Engineer: The target is a DUF6894 domain-containing protein from Bradyrhizobium.

Target sequence: MRRFFFDLMLGNIVKIDPGGMVFECPEATFVVANEMASHLFVWRDDLRGRDACIRVRDTDGREIYRAAVWSENLEKVGWDEV

Starting minibinder: SSERWRKYKRKIEEVAEEVEDMEEKREKFREIIAEFKEEAKEEGDKEAIKLLIKSLEKSQNPVIKAAQFFLKEELEEFLERLERQ

Folding the sequences together gives this model.
Amino acid sequence: MRRFFFDLMLGNIVKIDPGGMVFECPEATFVVANEMASHLFVWRDDLRGRDACIRVRDTDGREIYRAAVWSENLEKVGWDEV
Amino acid sequence: SSERWRKYKRKIEEVAEEVEDMEEKREKFREIIAEFKEEAKEEGDKEAIKLLIKSLEKSQNPVIKAAQFFLKEELEEFLERLERQ
Repeated sequence: MRRFFFDLMLGNIVKIDPGGMVFECPEATFVVANEMASHLFVWRDDLRGRDACIRVRDTDGREIYRAAVWSENLEKVGWDEV
Repeated sequence: SSERWRKYKRKIEEVAEEVEDMEEKREKFREIIAEFKEEAKEEGDKEAIKLLIKSLEKSQNPVIKAAQFFLKEELEEFLERLERQ
């Protein structure tokens, strides 16, 4: 079991995840980071265009993964079919 | 009190686990936090605010882990306002 931390990166600003989450293997963190990023994209319009991402960090401070907080699909289209 | 923060932590967990729509999750989190703030203000329960913040930081739920970046900030600002009164 290893602990990983999911920080929110906003350009040069870092919002640290103080608690982290525990996993059996590092690859399980990728799904979590992607899920977090997808929710933040939907929840926080103010993050668009700010180079926002979720950084997965281990206890040594090493970054192992990043998930971008934005989706091209939500920005491209209003209701062009409907 | 310790009962108040647990009640609201449970409400947040239920939304994170049971609501599928991401926009609906946000609206329900906002409603829960608004209710919590009113109750804590009426009772002067600053300790419940501190405990709820800590519980959000320690969450093992991915949805709550994401929500902490705005729920925690709102609760911290609220606590500061109460301490200045």

Analyst: All structures and outcomes here are computed, not measured, with each effect drawn from comparing predicted interfaces.

Engineer: Is binding worse or better with M22P and E23Q in the binder?

Analyst: Better, as predicted. Both sit in helix 2. P22 gives up methionine's contact with target S38 but still rests against H39 and V42, and Q23 keeps touching V42. Proline often suits the start of a helix, which may help. Both changes carry forward into the template, our best design so far.

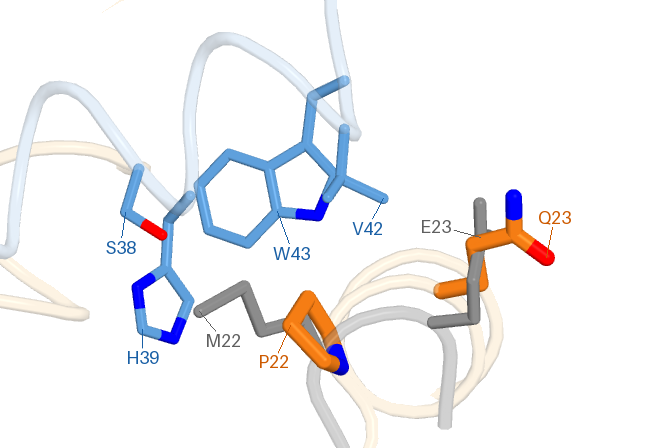
M22P and E23Q beside target S38, H39, V42 and W43, with old side chains gray, new ones orange and target residues blue. These views use one predicted model apiece and draw its polar contacts as dashes; the discussion ignores those that don't recur across predictions.

Engineer: Should K65H with F69Y keep, gain or lose binding?

Analyst: It is likely to gain. In helix 4, H65 trades lysine's salt bridge to target D17 for a hydrogen bond and lies against G20, M21 and M36. Y69 hydrogen-bonds to the target backbone at F6, K15 and D17, and reaches L40. Rings with polar groups plausibly suit this mix of greasy side chains and exposed backbone. Both join the template.

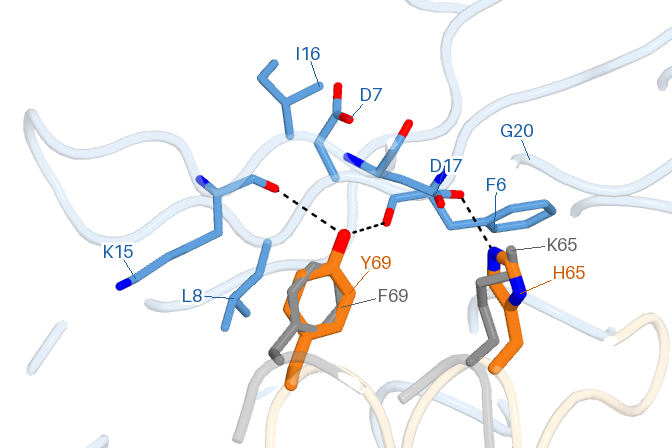
K65H and F69Y with target F6, K15, D17 and G20.

Engineer: Is the design with A66L and Y69K worse than the template?

Analyst: Yes, it is predicted to be far worse. L66 adds contact with target L40 and W43. K69 keeps hydrogen bonds to the target backbone at F6 and K15, but no longer packs against K15 or L40. Losing the ring, crowding position 66, or both could be responsible.

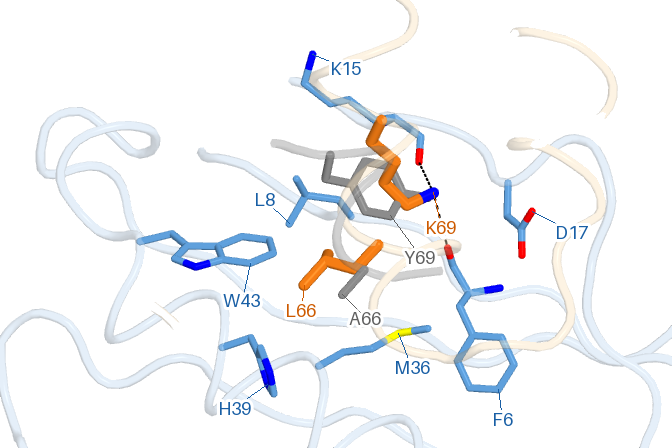
A66L and Y69K with target L8, K15, M36 and W43.

Engineer: How does the design with E14R, R26K and F70L compare in affinity?

Analyst: It is expected to outperform the template. R14, in helix 1, has no lasting target contact, just like the glutamate. K26 preserves arginine's hydrogen bond to the backbone of target W43, and L70 meets W43 as phenylalanine did. The contacts don't explain the gain. All three changes are kept.

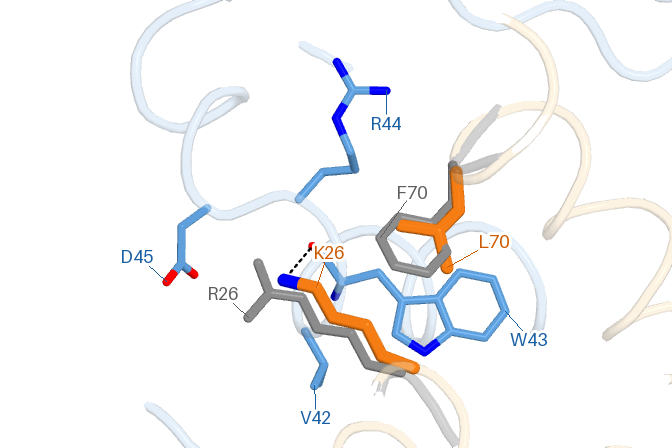
R26K and F70L near target V42, W43 and R44.

Engineer: Do N61A and A66K make binding worse or better?

Analyst: Far worse, by prediction. Loop position 61 only grazes target M21 either way. K66 gains a hydrogen bond to target H39, while the binder's K25 loses its own and V63 loses contact with that histidine. The long lysine seems to displace existing partners.

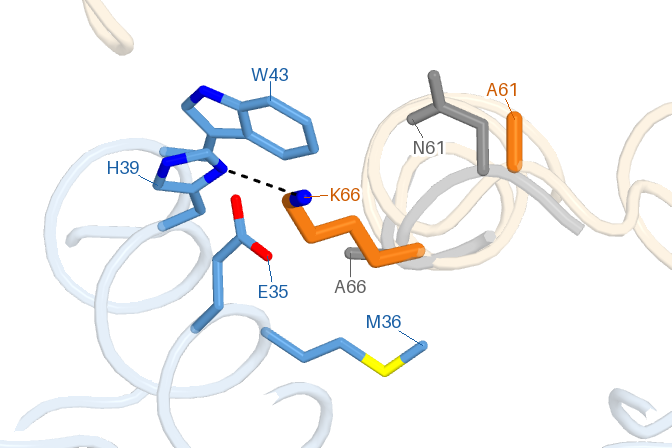
N61A and A66K with target M36, H39 and W43.

Engineer: Would you expect Q23D, K25E and A66Q to keep, gain or lose binding?

Analyst: They are likely to lose it. The shorter D23 hardly reaches target V42. E25 still hydrogen-bonds to target H39 but stops packing against it and W43. Q66 reaches H39, and the binder's V63 again loses that contact. Thinner packing along this target helix may be the cost.

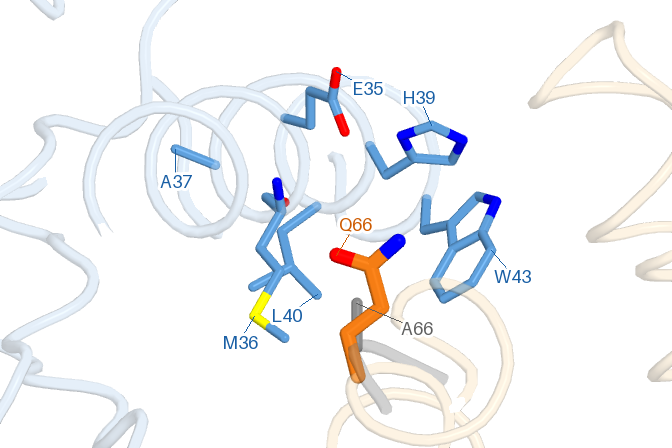
A66Q among target M36, H39, L40 and W43.

Engineer: Is the design with E57Q, S59D and H65F a weaker binder than the template?

Analyst: Yes, much weaker in the prediction. Q57, in helix 3, still touches target P18, and loop position 59 remains peripheral. F65 has histidine's neighbors but cannot hydrogen-bond to target D17. The binder's Q60 also loses its bonds to the backbone of target G20 and V22, so lost polar anchoring is a plausible cause.

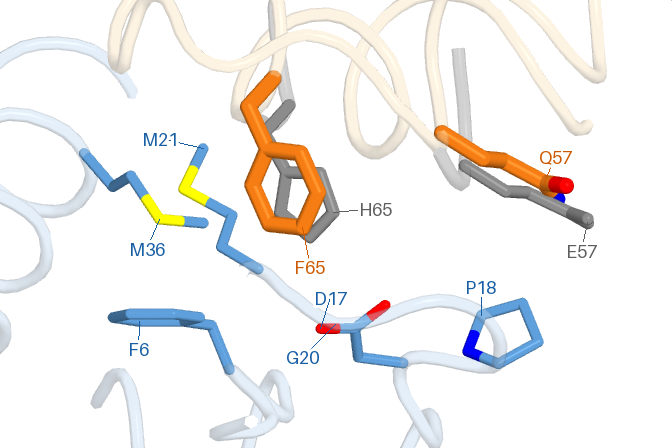
E57Q and H65F with target D17, P18, G20 and M21.

Engineer: Where do A67T and Y69R leave affinity?

Analyst: Predicted to fall far short of the template. No reliable bound arrangement emerges, so the new contacts are unknown. A67 lay against target W43, where a branched threonine may fit poorly, and arginine would replace the tyrosine ring with a positive charge near target K15.

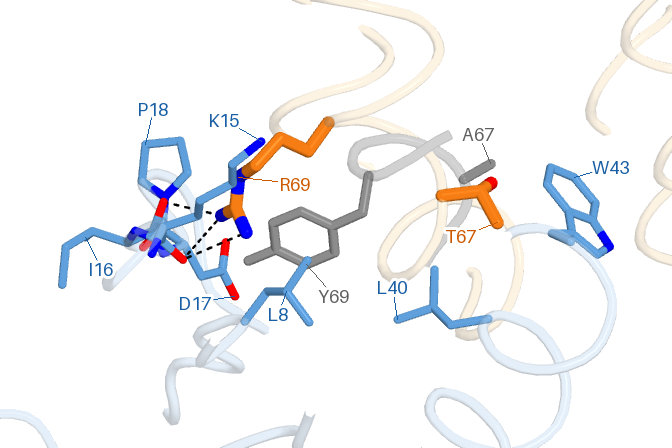
A67T and Y69R with target L8, K15, L40 and W43.

Engineer: Is binding better or worse with K26E, F29L and E57K?

Analyst: It is modelled as worse. E26 still touches target W43, but its carboxylate cannot donate lysine's hydrogen bond to that backbone. L29 keeps phenylalanine's contact with W43, and K57 stays against target P18. The missing bond may matter, though the changes aren't separated.

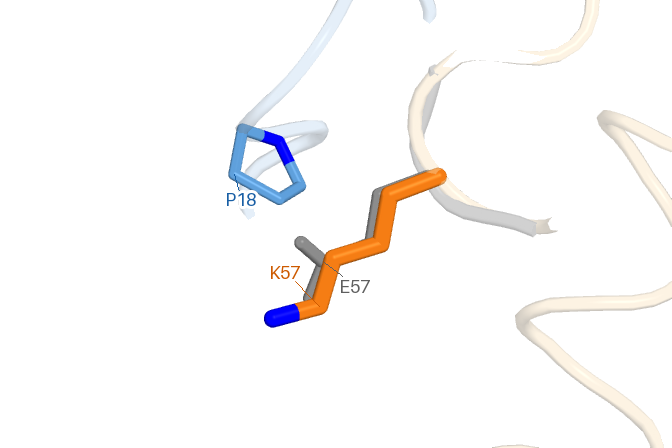
E57K beside target P18.

Engineer: Is a design with Q60L and A66R expected to keep, gain or lose binding?

Analyst: It is likely to lose a great deal, and its placement is too uncertain to read contacts from. Leucine's side chain cannot reproduce Q60's hydrogen bonds to the backbone of target G20 and V22. Arginine would also need room where alanine nestled against target M36 and W43.

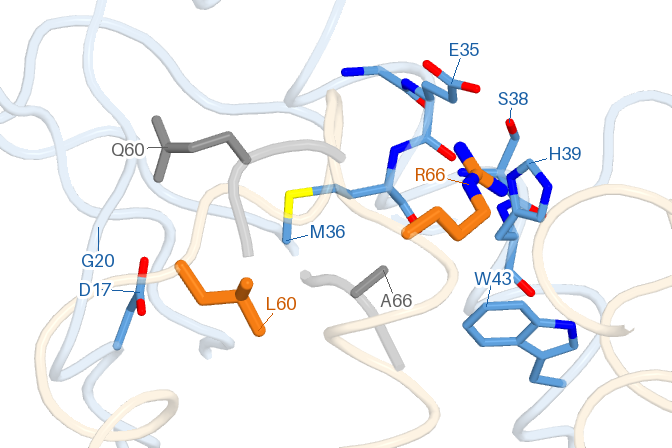
Q60L and A66R, laid onto the earlier design's pose, with target G20, M36, H39 and W43.

Engineer: Do H65R, A66W and L70M bind less well than the template?

Analyst: Yes, they are predicted to be far worse, with no trustworthy pose. Arginine removes the ring beside target D17 and M21, and methionine replaces the leucine on target W43. Tryptophan may simply be too big for position 66. Every enlargement there has fared worse, though always alongside other changes.

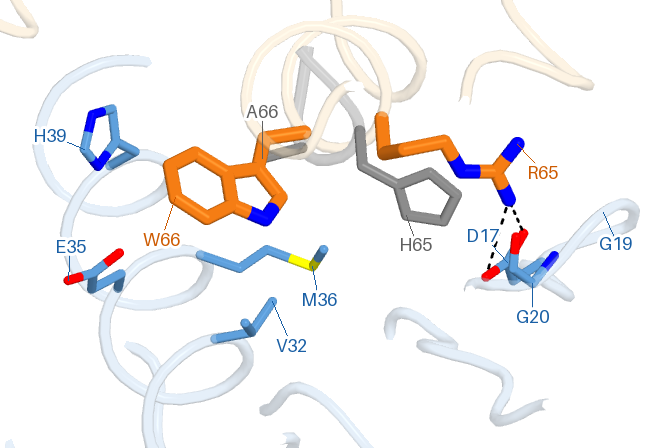
H65R and A66W near target D17, G20, M36 and H39.

Engineer: How do Q23M and S59D compare with the template?

Analyst: They match its predicted affinity closely, so the template stays. M23 lies against target V42 as glutamine did, and D59 only brushes target M21. Both positions seem tolerant, which makes S59D a less likely cause of the earlier loss with E57Q and H65F.

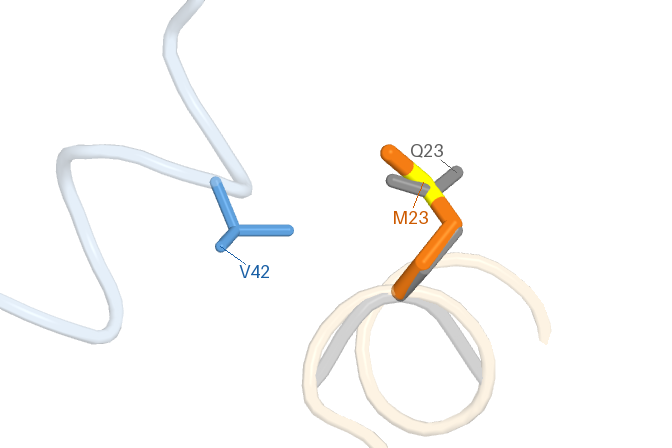
Q23M beside target V42.

Engineer: Is binding worse or better with K26R and Y69F?

Analyst: Neither; the prediction is about unchanged, and the template stands. R26 makes the same bond to the backbone of target W43. F69 loses the hydrogen bonds to target F6 and K15, yet keeps packing on L8, K15 and L40 and adds D7 and D17. This suggests the ring matters more than its hydroxyl.

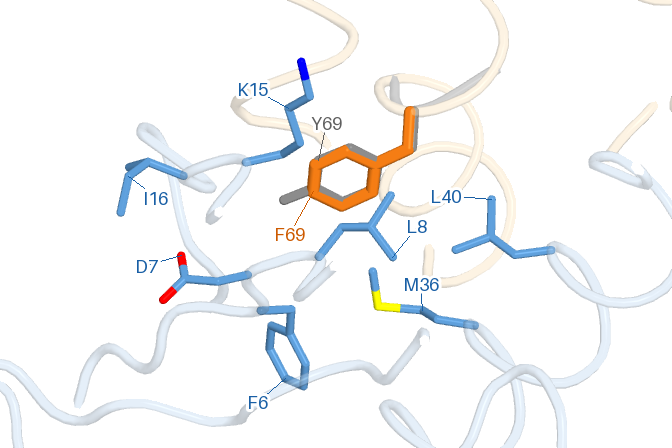
Y69F among target F6, D7, L8, K15 and L40.

Engineer: Should P22S, E57L and L70F keep, gain or lose binding?

Analyst: They are likely to lose heavily. S22 gains hydrogen bonds to target H39 and W43 but gives up proline's packing on H39, and the binder's K25 bond and V63 contact with H39 disappear. L57 and F70 keep their target partners, P18 and W43. Disturbance around H39 may again be the trouble.

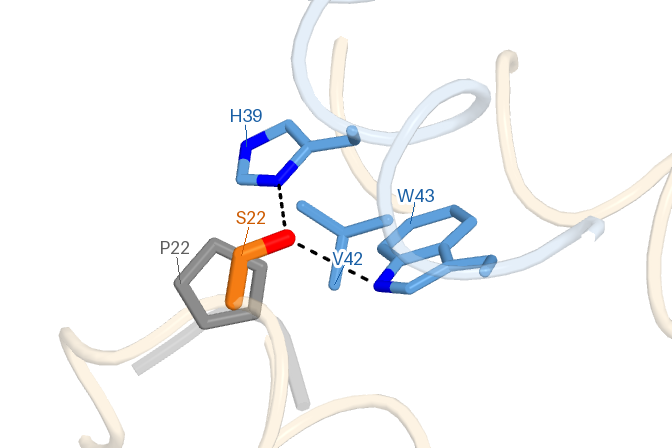
P22S with target H39, V42 and W43.

Engineer: Is the design with E57Q and H65L worse than the template?

Analyst: Yes, far worse in the model. Q57 stays on target P18. L65 retains the hydrophobic contacts with target F6, M21 and M36 but loses D17 and G20. As with phenylalanine, a purely nonpolar side chain seems insufficient, although both designs also carry E57Q, which could contribute.

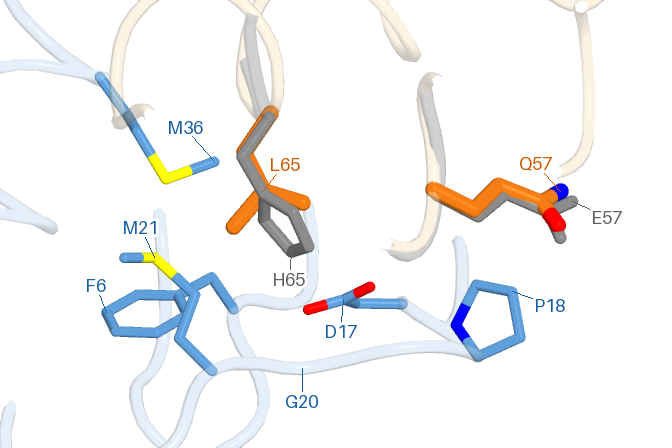
E57Q and H65L with target F6, D17, P18, M21 and M36.

Engineer: How does affinity with K25Y and K26W compare?

Analyst: It is expected to fall well below the template's. Y25 still packs against target H39 and W43, and W26 against W43, but the lysines' hydrogen bonds to H39 and the W43 backbone are gone. Bulky rings apparently cannot stand in for flexible donors here.

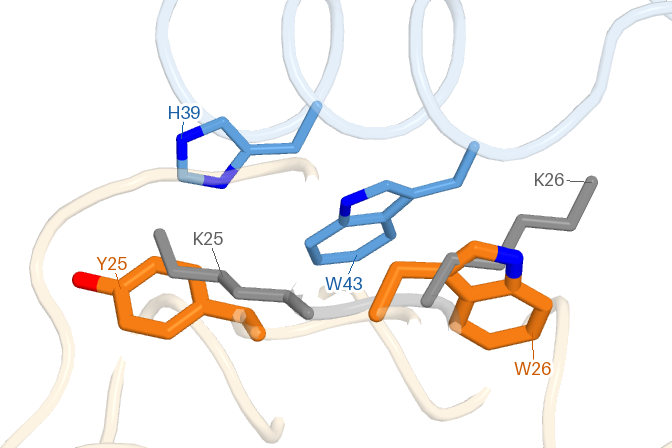
K25Y and K26W beside target H39 and W43.

Engineer: Which design is best overall?

Analyst: The template carrying E14R, M22P, E23Q, R26K, K65H, F69Y and F70L. It is predicted to bind far better than the start, with a confidently modelled interface.

Its sequence: SSERWRKYKRKIERVAEEVEDPQEKKEKFREIIAEFKEEAKEEGDKEAIKLLIKSLEKSQNPVIHAAQYLLKEELEEFLERLERQ

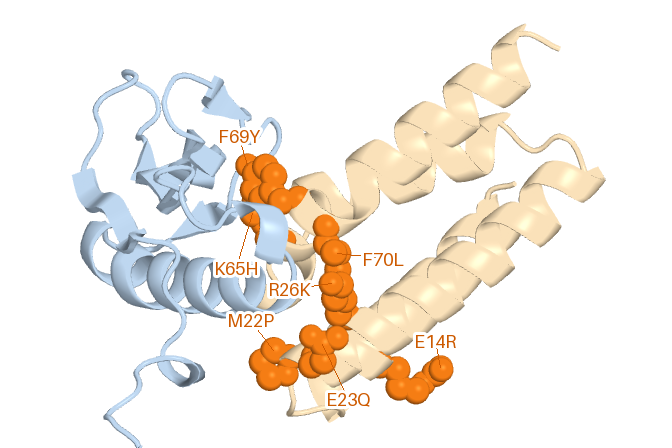
The whole final complex, with the target pale blue, the binder pale orange and side chains that differ from the start as orange spheres.

Engineer: What does this target want from a binder?

Analyst: The predictions favor enclosing target H39 and W43 with the binder's helices 2 and 4. That means proline at 22, lysine at 25, lysine or arginine at 26, and hydrophobic packing from F29, V63, A67 and L70. Position 66, against target M36 and W43, seems best left as alanine.

Along the target's strands and the loop around D17, they favor hydrogen bonds from the binder's Q60 and Q68, a polar ring such as histidine at 65, and tyrosine or phenylalanine at 69. Binder positions 23 and 59 allow some variation.

Since changes came in groups, individual effects remain inferences. The predictions argue against bulk at 66, a nonpolar 60 or 65, a positive charge at 69, acidic or aromatic residues at 25 and 26, and new bonds to target H39 that displace its existing partners.